# Reshaping a minibinder against a bacterial pyrophosphokinase

The target is 2-amino-4-hydroxy-6-hydroxymethyldihydropteridine pyrophosphokinase from Haematospirillum, an enzyme of folate synthesis.

Target sequence: MSVFVAFGANLTGPCGSPAQAFDAAIILLEQHGVPVTQRSSLWESAPVPRSEQPWYVNAVVQVDTDLPPRDLLNLLHRIESVMGRVRSEPNASRVIDLDLLAYHTYAVGEKGGEELRLPHPRLHERAFVLFPLQEIAPNWIHPVSGACIPDMMAALDPSQEIRCLAAQ

Starting binder, 82 residues: QRRLLLGGGRLSPEQFAEMLIDLYDNVKANPDLDEEEREEITEFFYEALESLIKEYAREHGGEESAEFAEKYLRRFREIASQ

The site spans two helical stretches of the target, Asp23 to His32 and Arg78 to Met83, with nearby loops and the strand residue Arg39. The binder meets it with two helices and an N-terminal loop. All structures and binding effects here are computed, and none is measured.

Each trial changes the binder and is compared with the reference, the best design so far.

## Trial 1: Val27 to Tyr, Glu47 to Ser

What follows from enlarging one side chain and shortening another?

Prediction: The modelled interface deteriorates sharply. Binder Tyr27, in the first helix, reaches target Met83 but gives up valine's contacts with target Pro14 and Val82. In the second helix, Ser47 loses glutamate's hydrogen bond to target His32 and salt bridge to target Arg78. Either loss could matter.

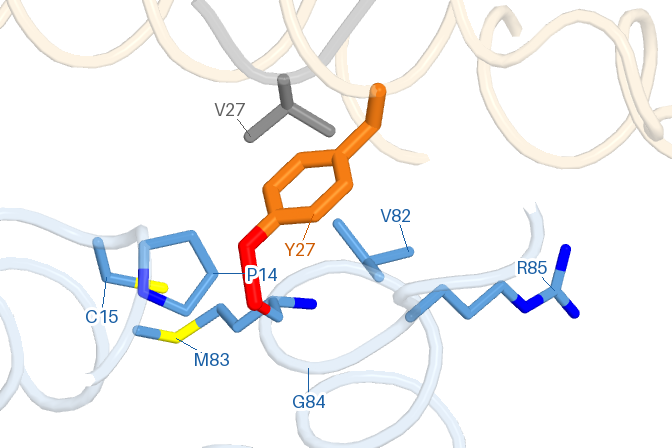
Val27 to Tyr near target Pro14, Val82 and Met83, with the old side chain gray, the new one orange and the target's residues blue. In every panel, a dashed line is a polar contact in that particular model; the description keeps to bonds found in a majority of the models.

## Trial 2: Leu4 to Phe, Leu23 to Arg

How do a ring in the loop and a charge in the first helix fare?

Prediction: The calculation disfavors them. Binder Phe4 adds contact with target Ile26, but Arg23 trades leucine's packing against target Cys15, Ala24 and Leu28 for a hydrogen bond to the target's Gly84 backbone. The binder shifts, perhaps because a long, charged chain suits that nonpolar patch poorly.

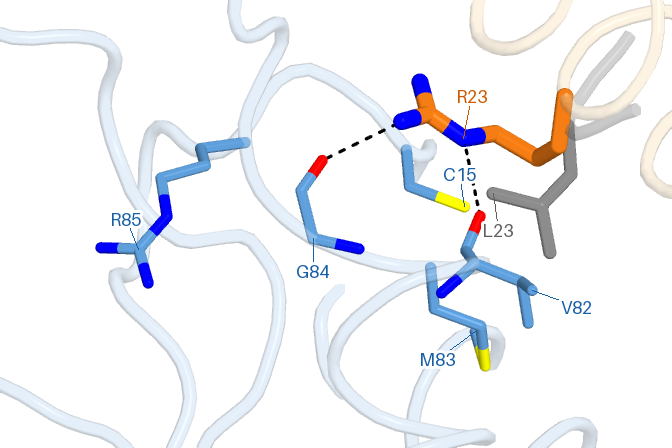
Leu23 to Arg near target Cys15 and Gly84, with the old binder overlaid on the new pose.

## Trial 3: Asn26 to Ala, Glu40 to Tyr, Phe44 to Trp, Leu52 to Val

What happens with two larger and two smaller side chains?

Prediction: This is a far poorer predicted binder, with no reliable placement on the target. Binder Phe44 had nestled among target Leu28, His32, Leu75, Arg78, Ile79 and Val82. Tryptophan may overfill that pocket, though four simultaneous changes leave the cause open.

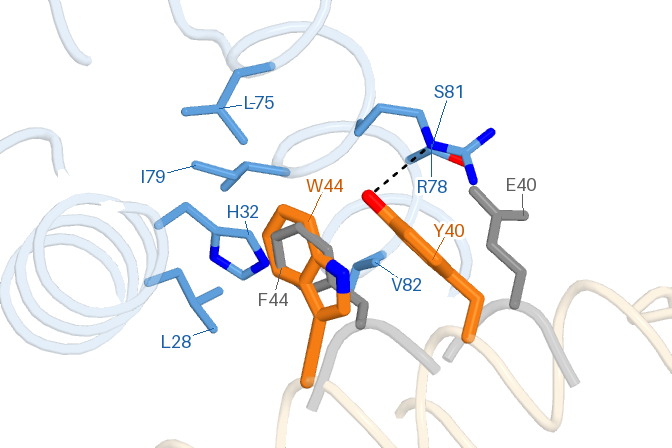
Phe44 to Trp and Glu40 to Tyr near target Leu28, His32, Arg78 and Val82.

## Trial 4: Gln1 to Ser, Val27 to Leu

What do a shorter first residue and a longer aliphatic chain do?

Prediction: They are predicted to stabilize the complex, and both enter the reference. Binder position 1 makes no lasting contact either way, so Leu27 is the likelier contributor. It leaves target Pro14 and Val82 for Met83, while binder Leu20 gains target Ile27. Tyrosine also reached Met83, so that contact alone does not explain the gain.

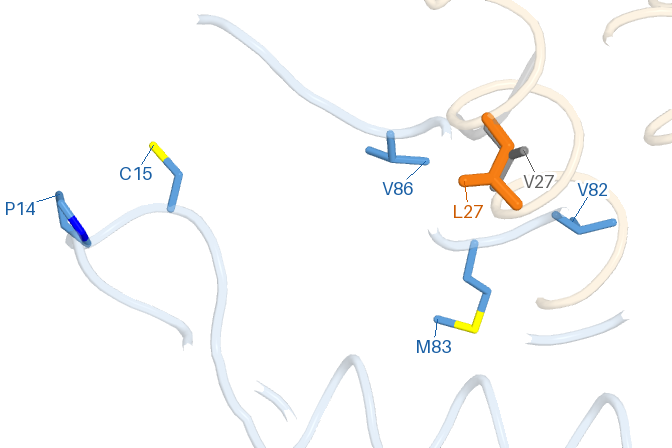
Val27 to Leu near target Pro14, Val82 and Met83.

## Trial 5: Leu5 to Met, Ala48 to Asp

How does the complex respond to a flexible loop side chain and a new acid?

Prediction: The pair is strongly disfavored, and no dependable arrangement emerges. Binder Leu5 had bonded to target Arg39 through backbone, which methionine could also offer. Suspicion falls more on Asp48, which puts a charge where alanine just grazed target Gln31 and His32.

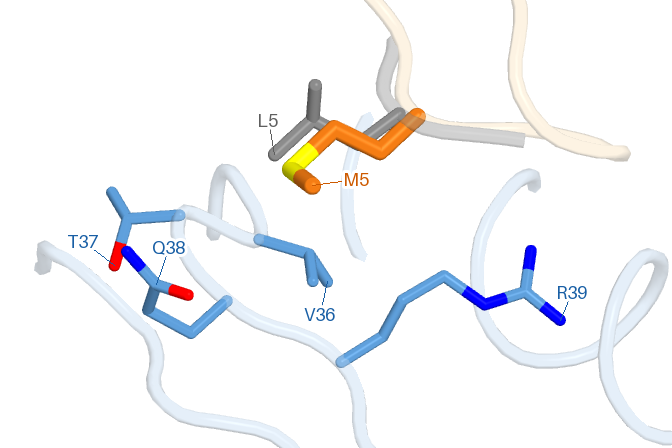
Leu5 to Met near target Gln38 and Arg39.

## Trial 6: Arg2 to Asn, Glu40 to Tyr

What comes of removing two charges?

Prediction: The changes are predicted to be very harmful. Binder Asn2 loses arginine's hydrogen bond to the backbone of target Glu30. Tyr40 finds target Arg78 and Val82, but surrenders glutamate's hydrogen bond to target Ser81 and salt bridge to Arg85. An acid plausibly suits this arginine-rich edge better.

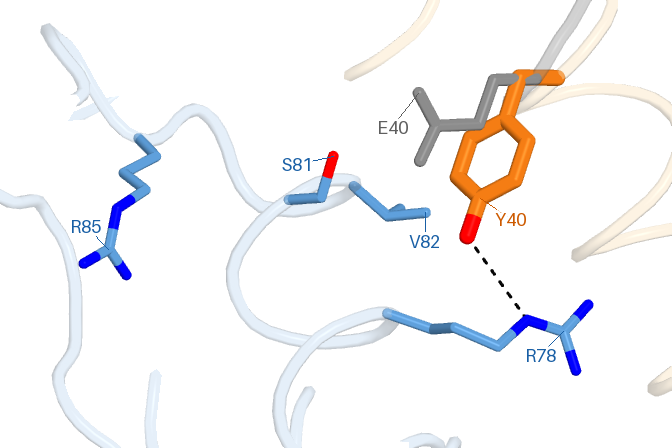
Glu40 to Tyr near target Arg78, Ser81, Val82 and Arg85.

## Trial 7: Leu5 to His, Phe16 to Leu, Phe44 to Leu, Leu52 to Tyr

What if two positions lose rings and two gain them?

Prediction: The modelled interface deteriorates greatly. Binder Leu16, in the first helix, loses phenylalanine's contacts with target Ile27 and Gln31. Leu44 keeps most of its pocket but loses target Leu75 and a backbone hydrogen bond to His32. Binder His5 and Tyr52 preserve their predecessors' contacts. No single change can be blamed.

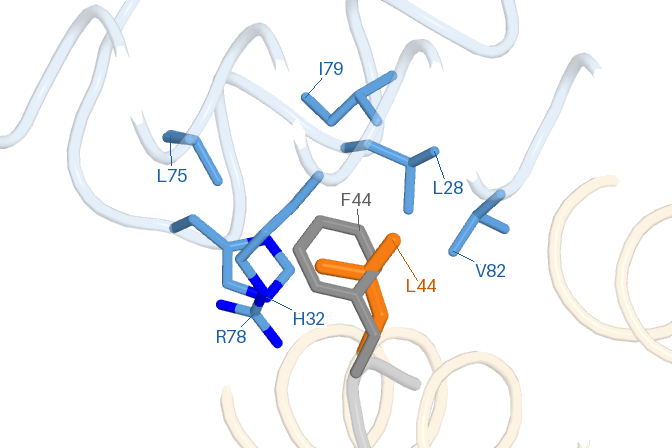
Phe44 to Leu near target Leu28, His32, Leu75 and Val82.

## Trial 8: Arg3 to Tyr, Met19 to Val, Leu23 to Ala, Phe44 to Leu

How do three smaller interface residues and a loop tyrosine perform?

Prediction: The result is a better predicted binder, and all four changes carry forward. Binder Val19 touches target Asp23 as well as Ile27, Ala23 retreats from target Leu28, and Tyr3 has no stable partner. Leu44 occupies the pocket as in trial 7, so leucine there need not be harmful. The binder shifts, with its Ala48 and Ser51 engaging target Gln31. Smaller side chains may let the helices settle differently.

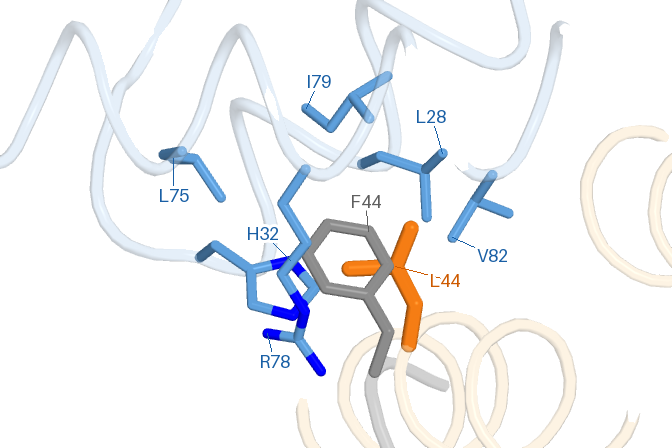
Phe44 to Leu near target Leu28, His32, Ile79 and Val82.

## Trial 9: Leu27 to Phe, Leu44 to Met, Glu47 to Val, Leu52 to His

What is the effect of replacing four contact residues across both helices?

Prediction: The calculation heavily disfavors this set and cannot place the binder with confidence. Val47 cannot make glutamate's polar links to target His32 and Arg78. The other changes replace binder leucines lying against target Met83, the Leu28 pocket and Gln31, so several causes are possible.

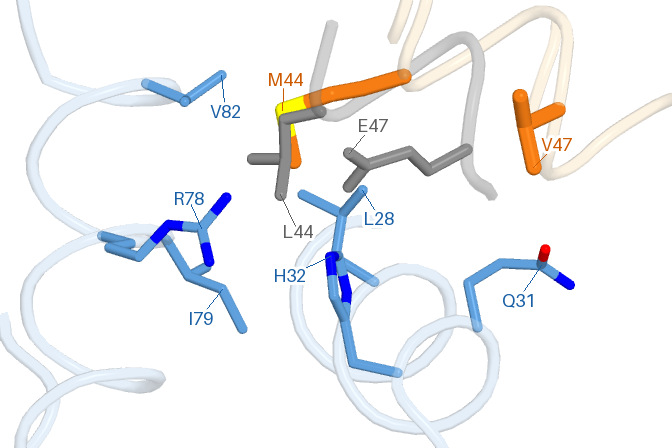
Leu44 to Met and Glu47 to Val near target Leu28, His32 and Arg78.

## Trial 10: Leu6 to His, Leu20 to Glu, Leu44 to Tyr, Ala48 to Ile

What do added polarity and bulk bring?

Prediction: They are predicted to destabilize the complex severely, leaving its geometry uncertain. Binder His6 replaces a leucine touching target Phe22, Ile26 and Arg39, and Glu20 puts charge where leucine met target Ile27. Tyr44 and Ile48 may crowd the pocket and target Gln31.

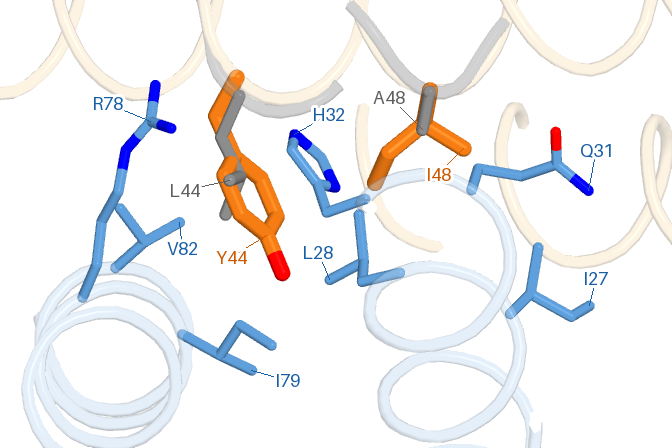
Leu44 to Tyr and Ala48 to Ile, overlaid on the earlier pose near target Leu28, Gln31 and His32.

## Trial 11: Leu44 to Met, Leu52 to Tyr

How does exchanging two leucines in the second helix turn out?

Prediction: It gives a much poorer predicted binder, without a trustworthy docked structure. Methionine may fill the pocket around target Leu28 less snugly than branched leucine. Binder Tyr52 kept its contact with target Gln31 in trial 7, but that design also lost, so neither change is cleared.

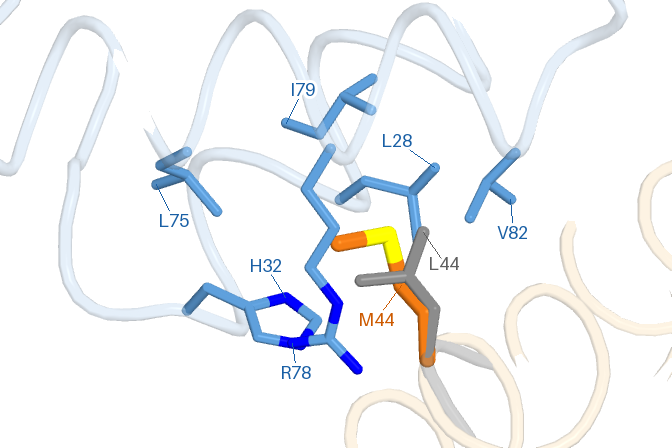
Leu44 to Met near target Leu28, Ile79 and Val82.

## Trial 12: Arg2 to Met, Leu52 to Val

What results from a nonpolar loop residue and a shorter helix side chain?

Prediction: The modelled interface deteriorates markedly. Binder Met2 rests against target Glu30, which arginine only brushed, but Val52 loses leucine's packing and backbone hydrogen bond with target Gln31. The binder moves, and its Asn30, Glu37 and Glu40 lose contacts with target Arg85. Valine's short reach and weaker helix preference may contribute.

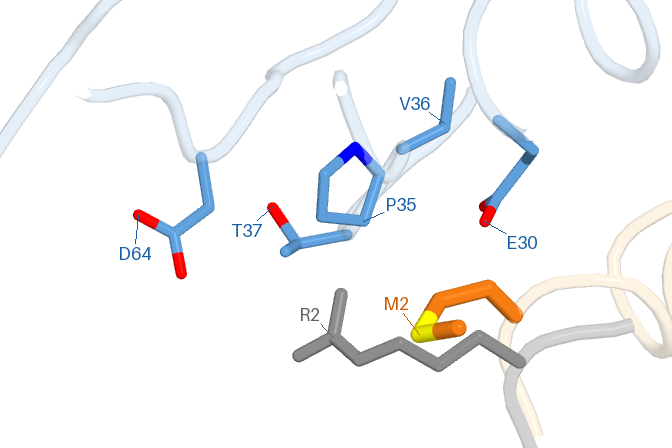
Arg2 to Met near target Glu30 and Val36.

## Trial 13: Leu4 to Tyr, Val19 to Asp, Asn26 to Ile, Asn30 to Tyr

How are changes in and around the first helix received?

Prediction: Together they are predicted to be highly harmful. Binder Asp19 loses valine's packing against target Asp23 and Ile27, and may repel the former. As the binder shifts, its Tyr4 moves from target Arg39 to Ile26, while its Ile26 makes little contact. Binder Tyr30 trades a hydrogen bond to the target's Arg85 backbone for contact with Pro14.

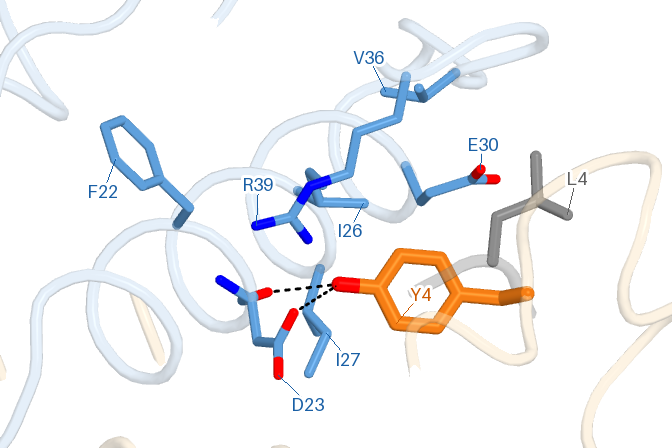
Leu4 to Tyr near target Ile26 and Arg39.

## Trial 14: Phe16 to Gln, Asn30 to Val

What if one position becomes polar and another nonpolar?

Prediction: The calculation favors the pair, and both join the reference. Binder Gln16 keeps phenylalanine's contact with target Ile27 and adds a hydrogen bond to target Gln31, as an amide can. Val30, in the loop between the helices, exchanges its bond to the target's Arg85 backbone for packing against Pro14.

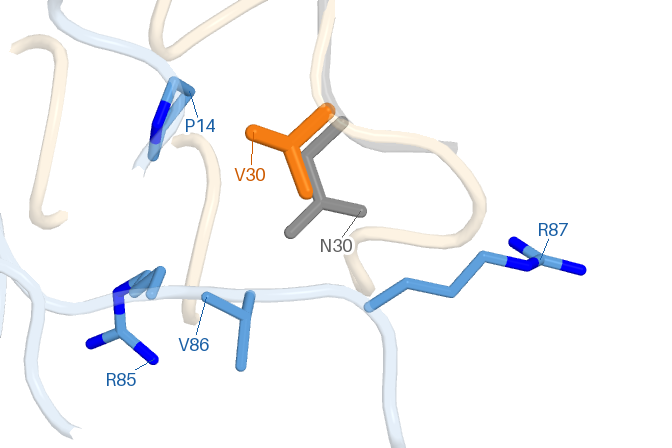
Asn30 to Val near target Pro14 and Arg85.

## Trial 15: Leu6 to Val, Val30 to Asn, Asp32 to Glu, Glu37 to Gln

What do three loop changes and a neutralized acid amount to?

Prediction: They are predicted to be about harmless, and the reference stays. Binder Val6 loosens contact with target Arg39, Asn30 swaps target Pro14 for a hydrogen bond to the Val86 backbone, and Glu32 remains peripheral. Binder Gln37 still touches target Arg85, without the salt bridge. These positions seem tolerant, unless their effects cancel.

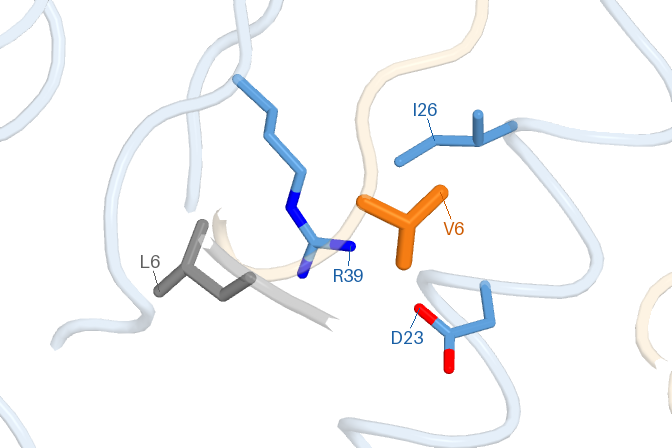
Leu6 to Val near target Arg39, with the old binder overlaid on the new pose.

## Trial 16: Tyr3 to Arg, Gln16 to Phe

What does restoring two starting residues do?

Prediction: It is predicted to destabilize the complex. Binder position 3 has no steady partner in either form. Phe16 keeps target Ile27 but loses the hydrogen bond to Gln31, and binder Val19 and Leu20 lose some packing. Together with trial 15, this suggests that Gln16 matters more than Val30.

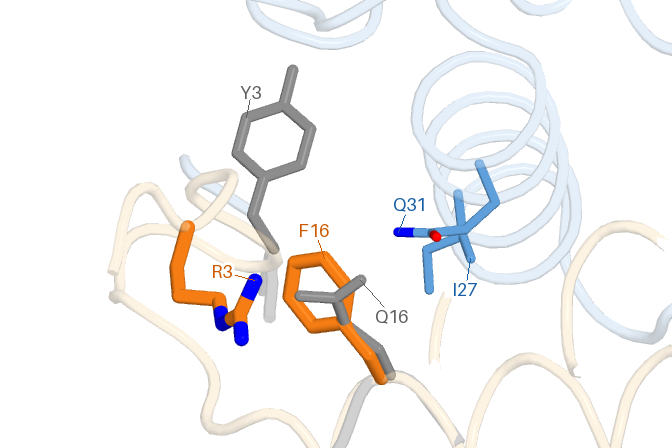
Tyr3 to Arg and Gln16 to Phe with target Ile27 and Gln31, the old binder overlaid on the new pose.

## Trial 17: Leu44 to Glu, Leu52 to Thr

How do polar replacements for two leucines fare?

Prediction: The variant is a poorer predicted binder. Its Glu44 gains a hydrogen bond to target His32 and a salt bridge to Arg78, but loses Ile79. Thr52 lets go of target Gln31. The binder shifts, and its Gln16 and Glu47 lose hydrogen bonds, so the new polar links apparently fail to repay the losses.

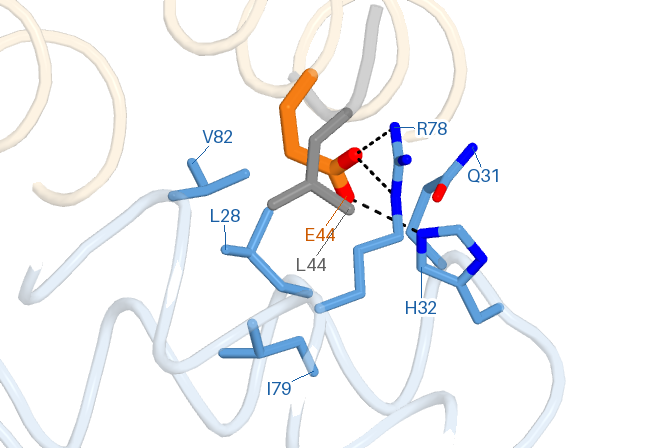
Leu44 to Glu near target His32, Arg78 and Ile79.

## What this target wants

The best design comes from trial 14 and is a far better predicted binder than the start, with a confidently modelled interface. It carries Ser1, Tyr3, Gln16, Val19, Ala23, Leu27, Val30 and Leu44.

Final binder: SRYLLLGGGRLSPEQQAEVLIDAYDNLKAVPDLDEEEREEITELFYEALESLIKEYAREHGGEESAEFAEKYLRRFREIASQ

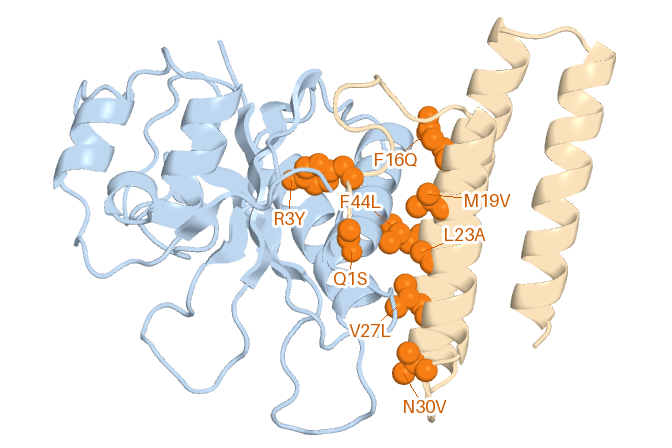
The final complex, with the target pale blue, the binder pale orange and side chains that differ from the start as orange spheres.

The predictions favor moderately sized nonpolar side chains at the center: binder Leu44 in the pocket of target Leu28, Ile79 and Val82, binder Val19 and Leu20 against target Ile27, and binder Leu27 against target Met83. Around them they favor polar partners: binder Glu47 for target His32 and Arg78, and binder Glu40 for target Arg85. Target Gln31 is a hub, hydrogen-bonding with binder Gln16, Ser51 and Glu55 and contacting Ala48 and Leu52.

The calculations disfavor designs with rings at binder position 27, tryptophan, tyrosine or methionine at 44, or charge at 19, 20, 23, 44 or 48. Every design replacing binder Glu40, Glu47 or Leu52 also fares worse. Since no change is tested alone, these preferences remain inferences from combinations.